# Fitting a nanobody to peptidyl-prolyl cis-trans isomerase-like 3

A lone tryptophan, the only one in peptidyl-prolyl cis-trans isomerase-like 3, sits in a loop at a site made mostly of loops with a little helix. This protein is our target, and the binder is a nanobody. Every structure and outcome here is a computed prediction, and none comes from an assay.

Target: MSVTLHTDVGDIKIEVFCERTPKTCENFLALCASNYYNGCVFHRNIKGFMVQTGDPTGTGRGGSSIWAKKFEDEYSEYLKHNVRGVVSMANNGPNTNGSQFFITYGKQPHLDMKYTVFGKVIDGLETLDELEKLPVNEKTYRPLNDVHIKDITIHANPFAQ

Starting nanobody: QVQLVETGGGLVQAGGSLRLSCAASGNIDKIYIMGWYRQAPGKQRELVAAINIFRYTNYADSVQGRFTISRDNAKNAVYLQMNSLTPEDTAVYFCNANVRLRDPSGRIYPYWGQGTQVTVSS

Predicted starting complex, target first:
């Protein structure tokens, strides 16, 4: 199972790890299918660290799961923040997952067993390069010009277009 | 532009019931979450109940089992059936909705109603 984020600066194709993170993937895929992420901005972008999105309010403080409440973490010793392009749920402490997620720009082992890794970028690393270059506000790390997820295509096959 | 209109508030004796209604109108594409918050004098506004587009519900512990939230997607409406009311349920009840507008931004914005007073007498 994979999705393509169609962004203002290019496409990002993400494989989702449904077997190891079944609840997280159920939430993410249902939010994609309902167009919940359409129009979301990349509201926090930190060079060398990660880029964060998935808040349909655009403020960085919003977003909800499909269950209308925060939900539990799904850690795995096989899923770590060990390369560029790891996709992981943002949270505000243990078991506070909603809709926000981030994509790592590199190895971030201090995030392991604190954030649920549920996917990886399998195509569109050039789009990540473009995101990482964007000028941001020096206090909030918000891109000076908003960059959006325009819409999302869901694929049954990771290699489909 | 979205407008939320609450109805159904009022005065009721302890042990009684009320049904709140809220209808959303305006430039609406989808309503992802609708719900009710309440605020008693001197207290912070708190979630009472919410229901999302997938029909999952979330209730405050203090109302679980006594209140039931439902929605009518065709009418863009949300309802709160409040049973076994106590004086501690006295508050202004606010309708809330997270709405995607029909505009090109595609973002979801929160909207609030004006509030309706619920008063439960001993």
């Amino acid at each position: 199972m994979s999705v393509t984020l169609h962004t203002d600066v290019g496409d990002i194709k993400i494989e989702v790890f449904c077997e190891r993170t079944p609840k997280t993937c159920e939430n993410f895929l249902a939010l994609c299918a309902s167009n919940y992420y359409n129009g979301c901005v990349f509201h926090r972008n930190i060079k060398g660290f990660m880029v964060q999105t998935g808040d349909p309010t655009g403020t960085g403080r919003g977003g909800s799961s499909i269950w209308a409440k925060k939900f539990e973490d799904e850690y795995s010793e096989y899923l770590k923040h060990n390369v560029r392009g790891v996709v992981s749920m943002a949270n505000n402490g243990p078991n506070t997952n909603g809709s926000q997620f981030f994509i790592t720009y590199g190895k971030q082992p201090h995030l392991d067993m604190k954030y649920t890794v549920f996917g990886k970028v399998i195509d569109g690393l050039e789009t990540l390069d473009e995101l990482e270059k964007l000028p941001v506000n020096e206090k909030t790390y918000r891109p000076l010009n908003d960059v959006h997820i325009k819409d999302i295509t869901i694929h049954a096959n990771p290699f489909a277009q | 532009q979205v407008q939320l209109v609450e109805t159904g508030g009022g005065l009721v004796q302890a042990g009684g019931s009320l049904r709140l209604s809220c209808a959303a109108s305006g430039n609406i594409d989808k309503i992802y979450i609708m719900g009710w918050y309440r605020q008693a004098p001197g207290k912070q506004r708190e979630l009472v109940a919410a229901i999302n587009i997938f029909r999952y519900t979330n209730y405050a512990d203090s109302v679980q089992g006594r209140f039931t939230i439902s929605r009518d997607n065709a009418k863009n409406a949300v309802y709160l059936q409040m049973n076994s009311l106590t004086p501690e349920d006295t508050a202004v009840y606010f309708c809330n909705a997270n709405v995607r507008l029909r505009d090109p931004s595609g973002r979801i914005y929160p909207y609030w109603g004006q509030g309706t007073q619920v008063t439960v007498s001993s």

Numbering runs sequentially along each chain. Each candidate edits the incumbent, the best nanobody so far. The starting one cannot be placed reliably on the target.

## Isoleucine 33 to leucine, isoleucine 108 to phenylalanine

What comes of exchanging hydrophobic residues in CDR1 and CDR3?

Prediction: The candidate is inferior by the score. Neither design has a dependable pose, so contacts cannot explain the difference.

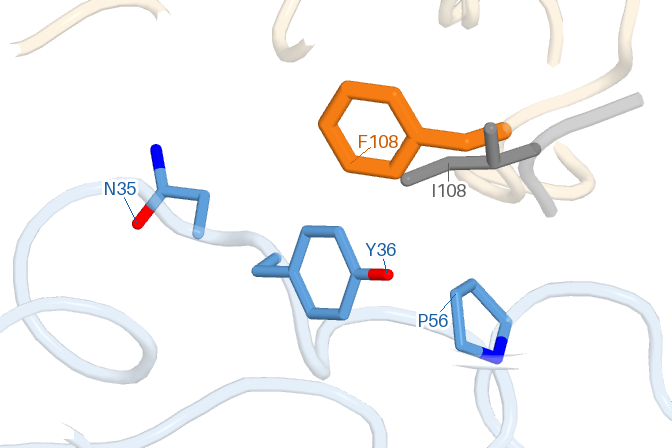
Isoleucine 108 to phenylalanine near target Asn35, Tyr36 and Pro56, with the old side chain gray, the new one orange and the target blue. These views use one predicted model apiece and draw its polar contacts as dashes; only those that persist from model to model count as bonds in the text.

## Asparagine 52 to serine, isoleucine 108 to leucine

What about a smaller CDR2 residue and a differently branched one in CDR3?

Prediction: The effect is strongly positive, and both edits are kept. A credible pose emerges. Ser52 hydrogen-bonds to the backbone of target Ile66, while Leu108 rests against target Tyr36 and Pro56, making a backbone-to-backbone hydrogen bond with the proline. Either edit could be responsible.

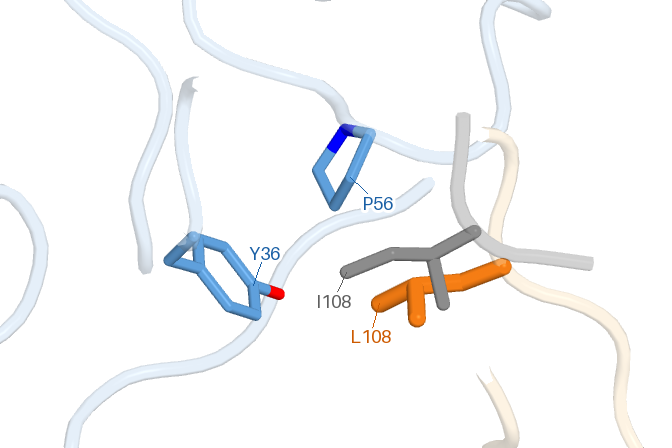
Isoleucine 108 to leucine beside target Tyr36 and Pro56.

## Serine 52 to aspartate, phenylalanine 54 to tyrosine

How does CDR2 take an added charge and hydroxyl?

Prediction: The candidate is far inferior by the score. The pose becomes uncertain, and with it Ser52's bond and Phe54's packing against target Ala30, Ser34 and Ile66. Aspartate may suit that backbone poorly, though it is not tested alone.

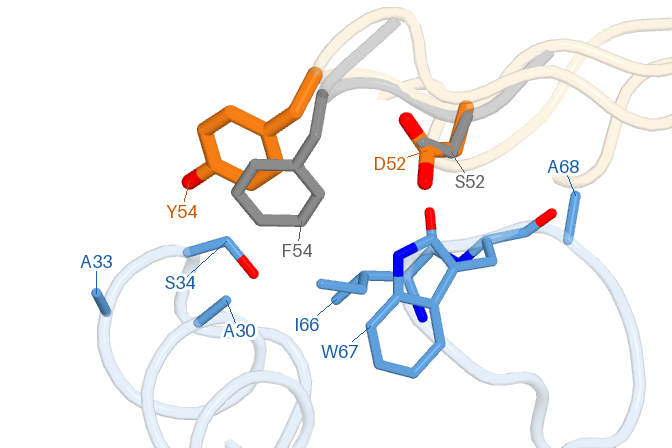
Both edits, laid onto the earlier pose, near target Ala30, Ser34 and Ile66.

## Phenylalanine 54 to aspartate, leucine 108 to tyrosine

What if CDR2 gives up a ring and CDR3 gains one?

Prediction: The effect is strongly negative. No reliable pose remains. Two hydrophobic contacts change together, and either charge at 54 or bulk against target Tyr36 and Pro56 could be the cause.

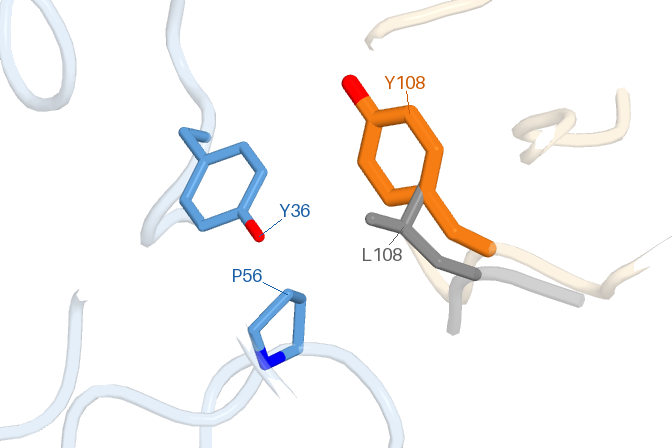
Leucine 108 to tyrosine, laid onto the earlier pose, beside target Tyr36 and Pro56.

## Asparagine 98 to glutamate

How does a longer, acidic residue fare in CDR3?

Prediction: It is superior by the score and joins the incumbent. Asn98 has no persistent target contact, whereas Glu98 hydrogen-bonds to target Tyr36. The extra reach probably brings an acceptor to the tyrosine's hydroxyl.

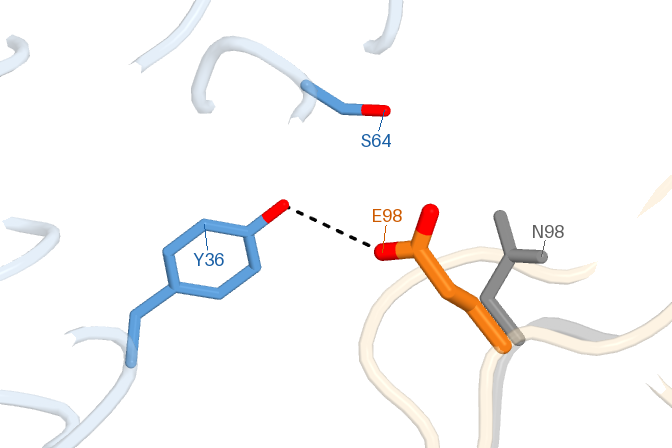
Asparagine 98 to glutamate near target Tyr36 and Ser64.

## Alanine 50 to serine, arginine 107 to lysine

What follows from two conservative edits in CDR2 and CDR3?

Prediction: A large negative effect. Position 50 grazes target Ala68 either way. Arg107 forms a salt bridge with target Asp146, despite the like charge of target Arg142 nearby, but lysine only brushes target Pro56 and Thr57. A new bond from binder Asn58 to the backbone of target Trp67 apparently cannot compensate.

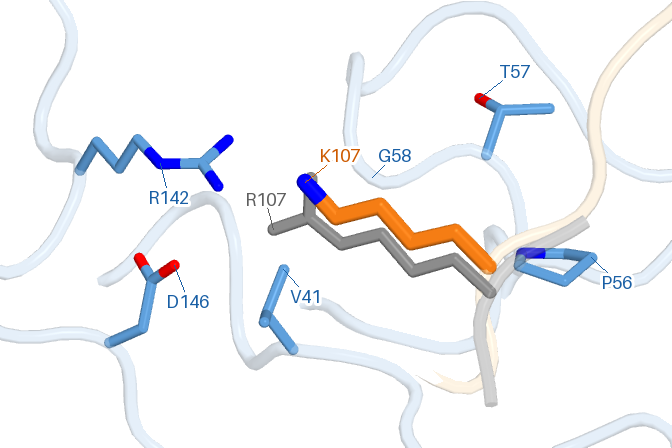
Arginine 107 to lysine near target Pro56, Thr57, Arg142 and Asp146.

## Lysine 30 to isoleucine

What does a hydrophobic residue do here in CDR1?

Prediction: The effect is negative. Lys30 hydrogen-bonds to the backbone of target Ser34. Isoleucine has no side-chain donor and finds no lasting contact instead.

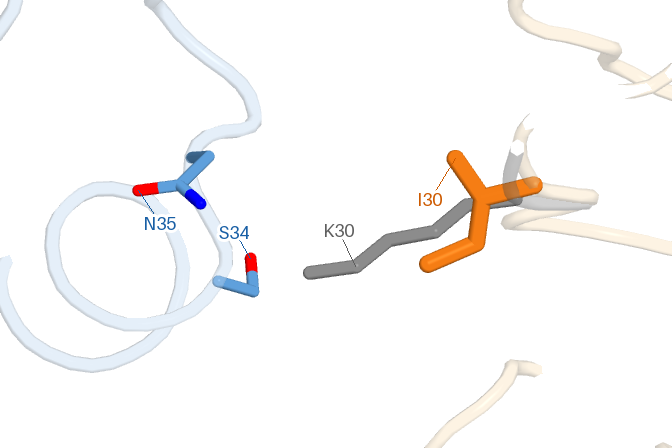
Lysine 30 to isoleucine near target Ser34 and Asn35.

## Arginine 107 to lysine

What does this CDR3 edit do alone?

Prediction: By the score, it is far inferior. Lysine loses the salt bridge to target Asp146 yet stays near target Arg142. Charge alone seems insufficient, and arginine's longer reach and broad guanidinium group probably matter.

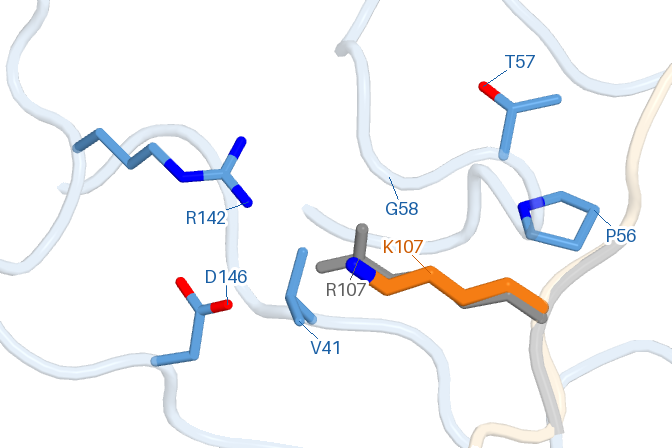
Arginine 107 to lysine near target Arg142 and Asp146.

## Glutamate 98 to histidine, serine 105 to threonine

How does CDR3 respond to a ring and an extra methyl?

Prediction: The pair has a negative effect. His98 loses the bond to target Tyr36, while position 105 still only skims target Gly39. The lost bond is the likelier cause.

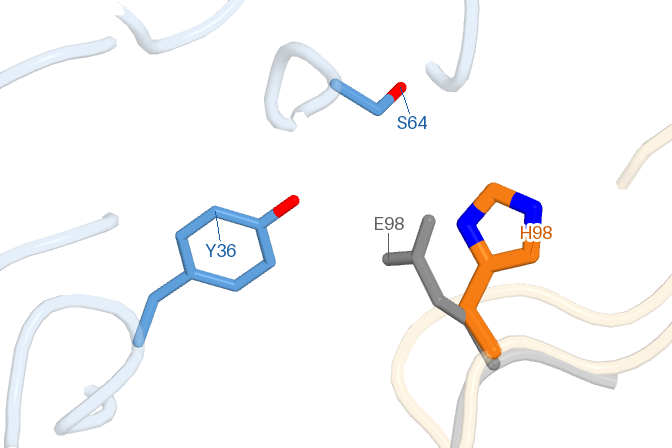
Glutamate 98 to histidine near target Tyr36 and Ser64.

## Arginine 100 to glycine, leucine 108 to isoleucine

What if CDR3 sheds one side chain and reshapes another?

Prediction: This candidate is inferior by the score. Arg100 hydrogen-bonds to the backbones of target Asn35, Tyr36 and Asn38, all lost with glycine. Ile108 still packs on target Tyr36 and Pro56 but lacks the backbone bond. Both losses may contribute.

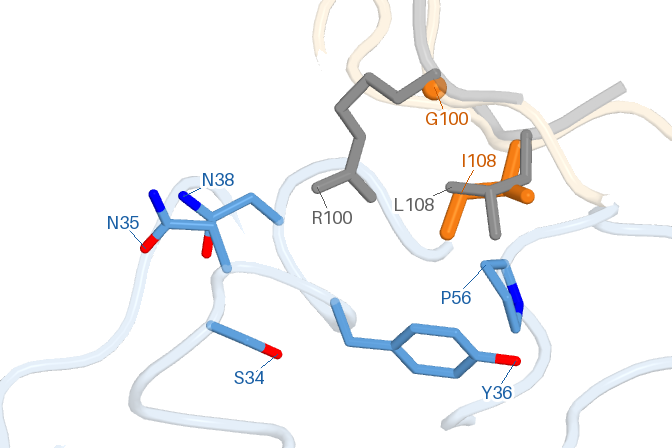
Both edits near target Asn35, Tyr36, Asn38 and Pro56.

## Arginine 100 to lysine, glycine 106 to phenylalanine

How do a slimmer cation and a new ring fare in CDR3?

Prediction: The effect is positive, and both carry forward. Lys100 keeps arginine's backbone bonds, and Phe106, like glycine, hardly meets target Asn38. However, binder Arg107 now packs against target Gly58, and Leu108 against target Thr57. The loop may settle more closely, though neither edit can claim sole credit.

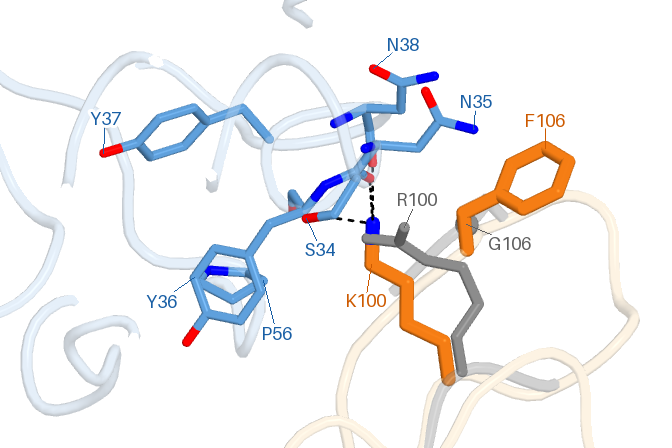
Arginine 100 to lysine and glycine 106 to phenylalanine near target Asn35, Tyr36 and Asn38.

## Aspartate 29 to leucine, proline 110 to alanine

What happens when CDR1 loses an acid and CDR3 a proline?

Prediction: Superior by the score, this becomes the incumbent. Neither position holds a target contact before or after, although binder Lys100 gains packing against target Tyr36. The benefit may be indirect, and the contacts leave it largely unexplained.

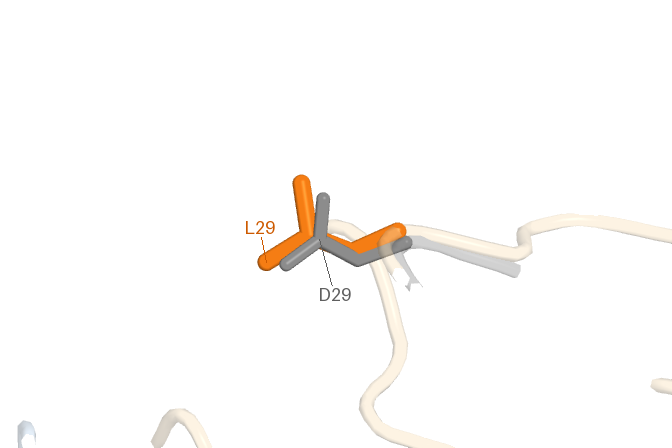
Aspartate 29 to leucine, with no target residue close enough to draw.

## Isoleucine 33 to methionine, serine 52 to phenylalanine

What about a flexible chain in CDR1 and a ring in CDR2?

Prediction: The effect is sharply negative. Met33 loses isoleucine's packing on target Ala68. Phe52 lies against target Leu31, Tyr36 and Ile66 but gives up serine's backbone bond, and binder Leu108 leaves target Thr57. The new packing apparently cannot repay these losses.

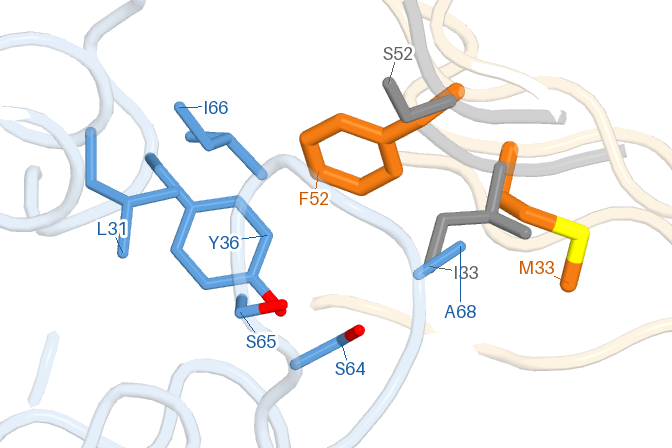
Both edits near target Leu31, Tyr36, Ile66 and Ala68.

## Serine 52 to isoleucine

How does a branched hydrophobic residue fare here in CDR2?

Prediction: It is far inferior by the score. The hydroxyl that bonds to the backbone of target Ile66 is gone, and the pose turns unreliable. Together with the other residues tried here, this suggests a preference for a small hydrogen-bonding group.

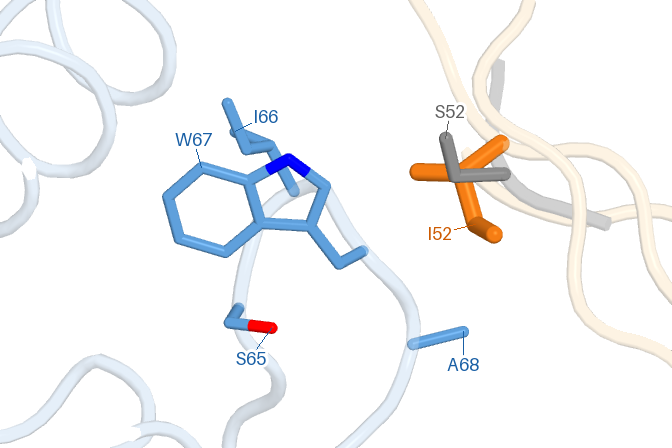
Serine 52 to isoleucine near target Ser65, Ile66, Trp67 and Ala68.

## Phenylalanine 54 to tyrosine, lysine 100 to arginine

What comes of a hydroxyl in CDR2 and arginine's return to CDR3?

Prediction: The net effect is negative. Tyr54 gains a hydrogen bond to target Ser34 but stops packing on target Ala30. Arg100 misses the backbone of target Asn38, and binder Leu108 loses target Thr57. The edits' shares cannot be separated.

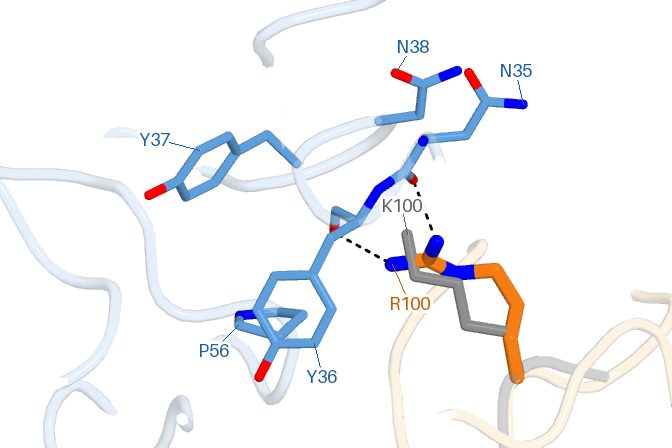
Lysine 100 to arginine near target Asn35, Tyr36 and Asn38.

## Tyrosine 56 to lysine, asparagine 58 to phenylalanine

What if CDR2's ring moves along the loop?

Prediction: The result is inferior by the score. Lys56 still packs on target Ile66 and Trp67 but loses tyrosine's hydrogen bond to target Glu26. Phe58 stays against target Lys69 but loses asparagine's bond to the backbone of target Ala68. Packing alone seems not to suffice.

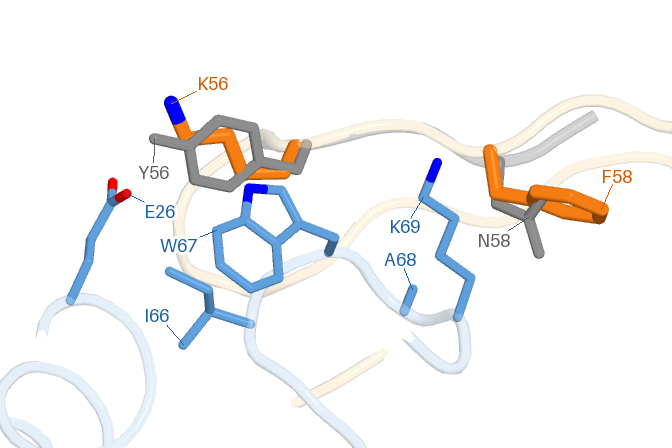
Both edits near target Glu26, Ile66, Trp67, Ala68 and Lys69.

## Tyrosine 32 to phenylalanine, leucine 108 to isoleucine

How do subtle edits to CDR1 and CDR3 combine?

Prediction: Their effect is negative. Lacking the hydroxyl, Phe32 loses bonds to the backbones of target Ser34 and Asn35 and packs only on target Tyr36. Ile108 keeps its backbone bond this time but loses target Thr57. Binder Lys100 also stops packing on target Tyr36, and a new bond from binder Glu98 to target Ser64 appears insufficient.

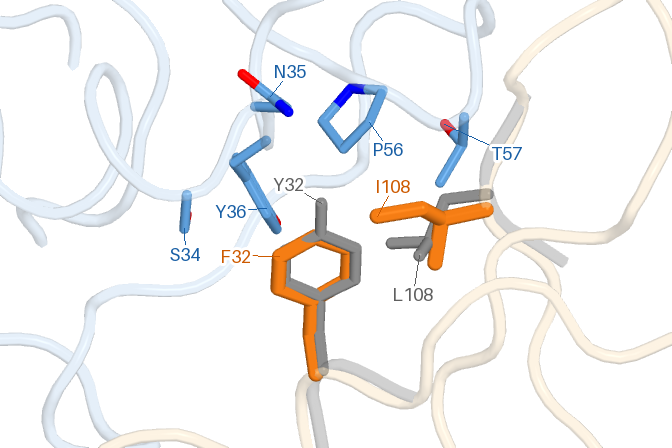
Both edits near target Ser34, Asn35, Tyr36, Pro56 and Thr57.

## Alanine 50 to tryptophan, phenylalanine 106 to serine

What if bulk shifts from CDR3 to CDR2?

Prediction: The candidate is much inferior by the score. Both positions touch the target only lightly before and after. Elsewhere, binder Asn58 loses target Ala68 and Lys69, and binder Arg107 loses target Gly58, so the edits may be disturbing their neighbors.

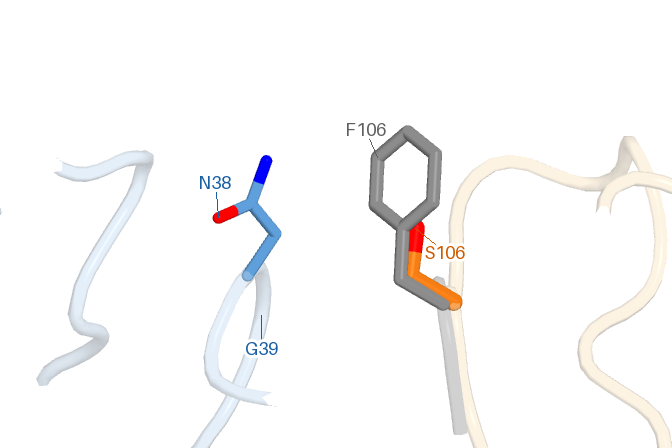
Phenylalanine 106 to serine near target Asn38 and Gly39.

## What this target wants

The best design carries Leu29, Ser52, Glu98, Lys100, Phe106, Leu108 and Ala110. It is far superior to the start by the score, with a confidently modelled interface.

Final nanobody: QVQLVETGGGLVQAGGSLRLSCAASGNILKIYIMGWYRQAPGKQRELVAAISIFRYTNYADSVQGRFTISRDNAKNAVYLQMNSLTPEDTAVYFCNAEVKLRDPSFRLYAYWGQGTQVTVSS

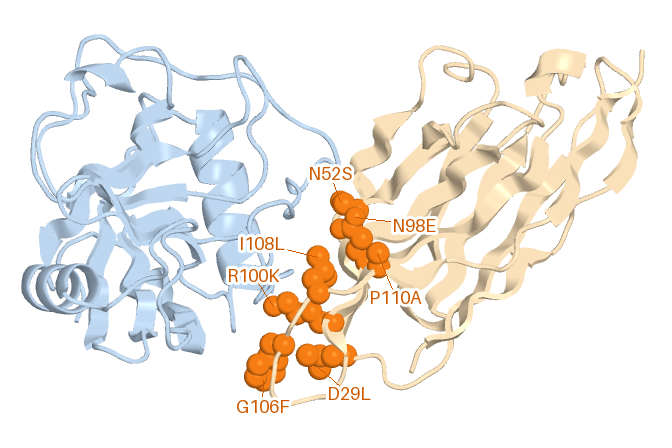
The final complex, target pale blue and binder pale orange, with side chains that differ from the start as orange spheres.

The predictions favor hydrogen bonds to the target's exposed backbone. Binder Lys30, Tyr32 and Lys100 serve the stretch from target Ser34 to Asn38, while a small Ser52 and polar Asn58 serve target Ile66 and Ala68.

Around these bonds, they favor shaped hydrophobic contacts: binder Ile33 on target Ala68, Phe54 on target Ala30, Ser34 and Ile66, and Leu108 on target Tyr36, Pro56 and Thr57. Binder Tyr56 combines packing with a bond to target Glu26, and position 107 prefers arginine for the salt bridge to target Asp146. Glutamate is favored at 98, although its bond to target Tyr36 is not a steady feature of the final model.

The clearest edits to avoid, each tested alone, are isoleucine at 30 or 52 and lysine at 107. Paired edits also caution against aspartate at 52 or 54, rings at 50, 52 or 108, and trading a hydrogen bond for bulk.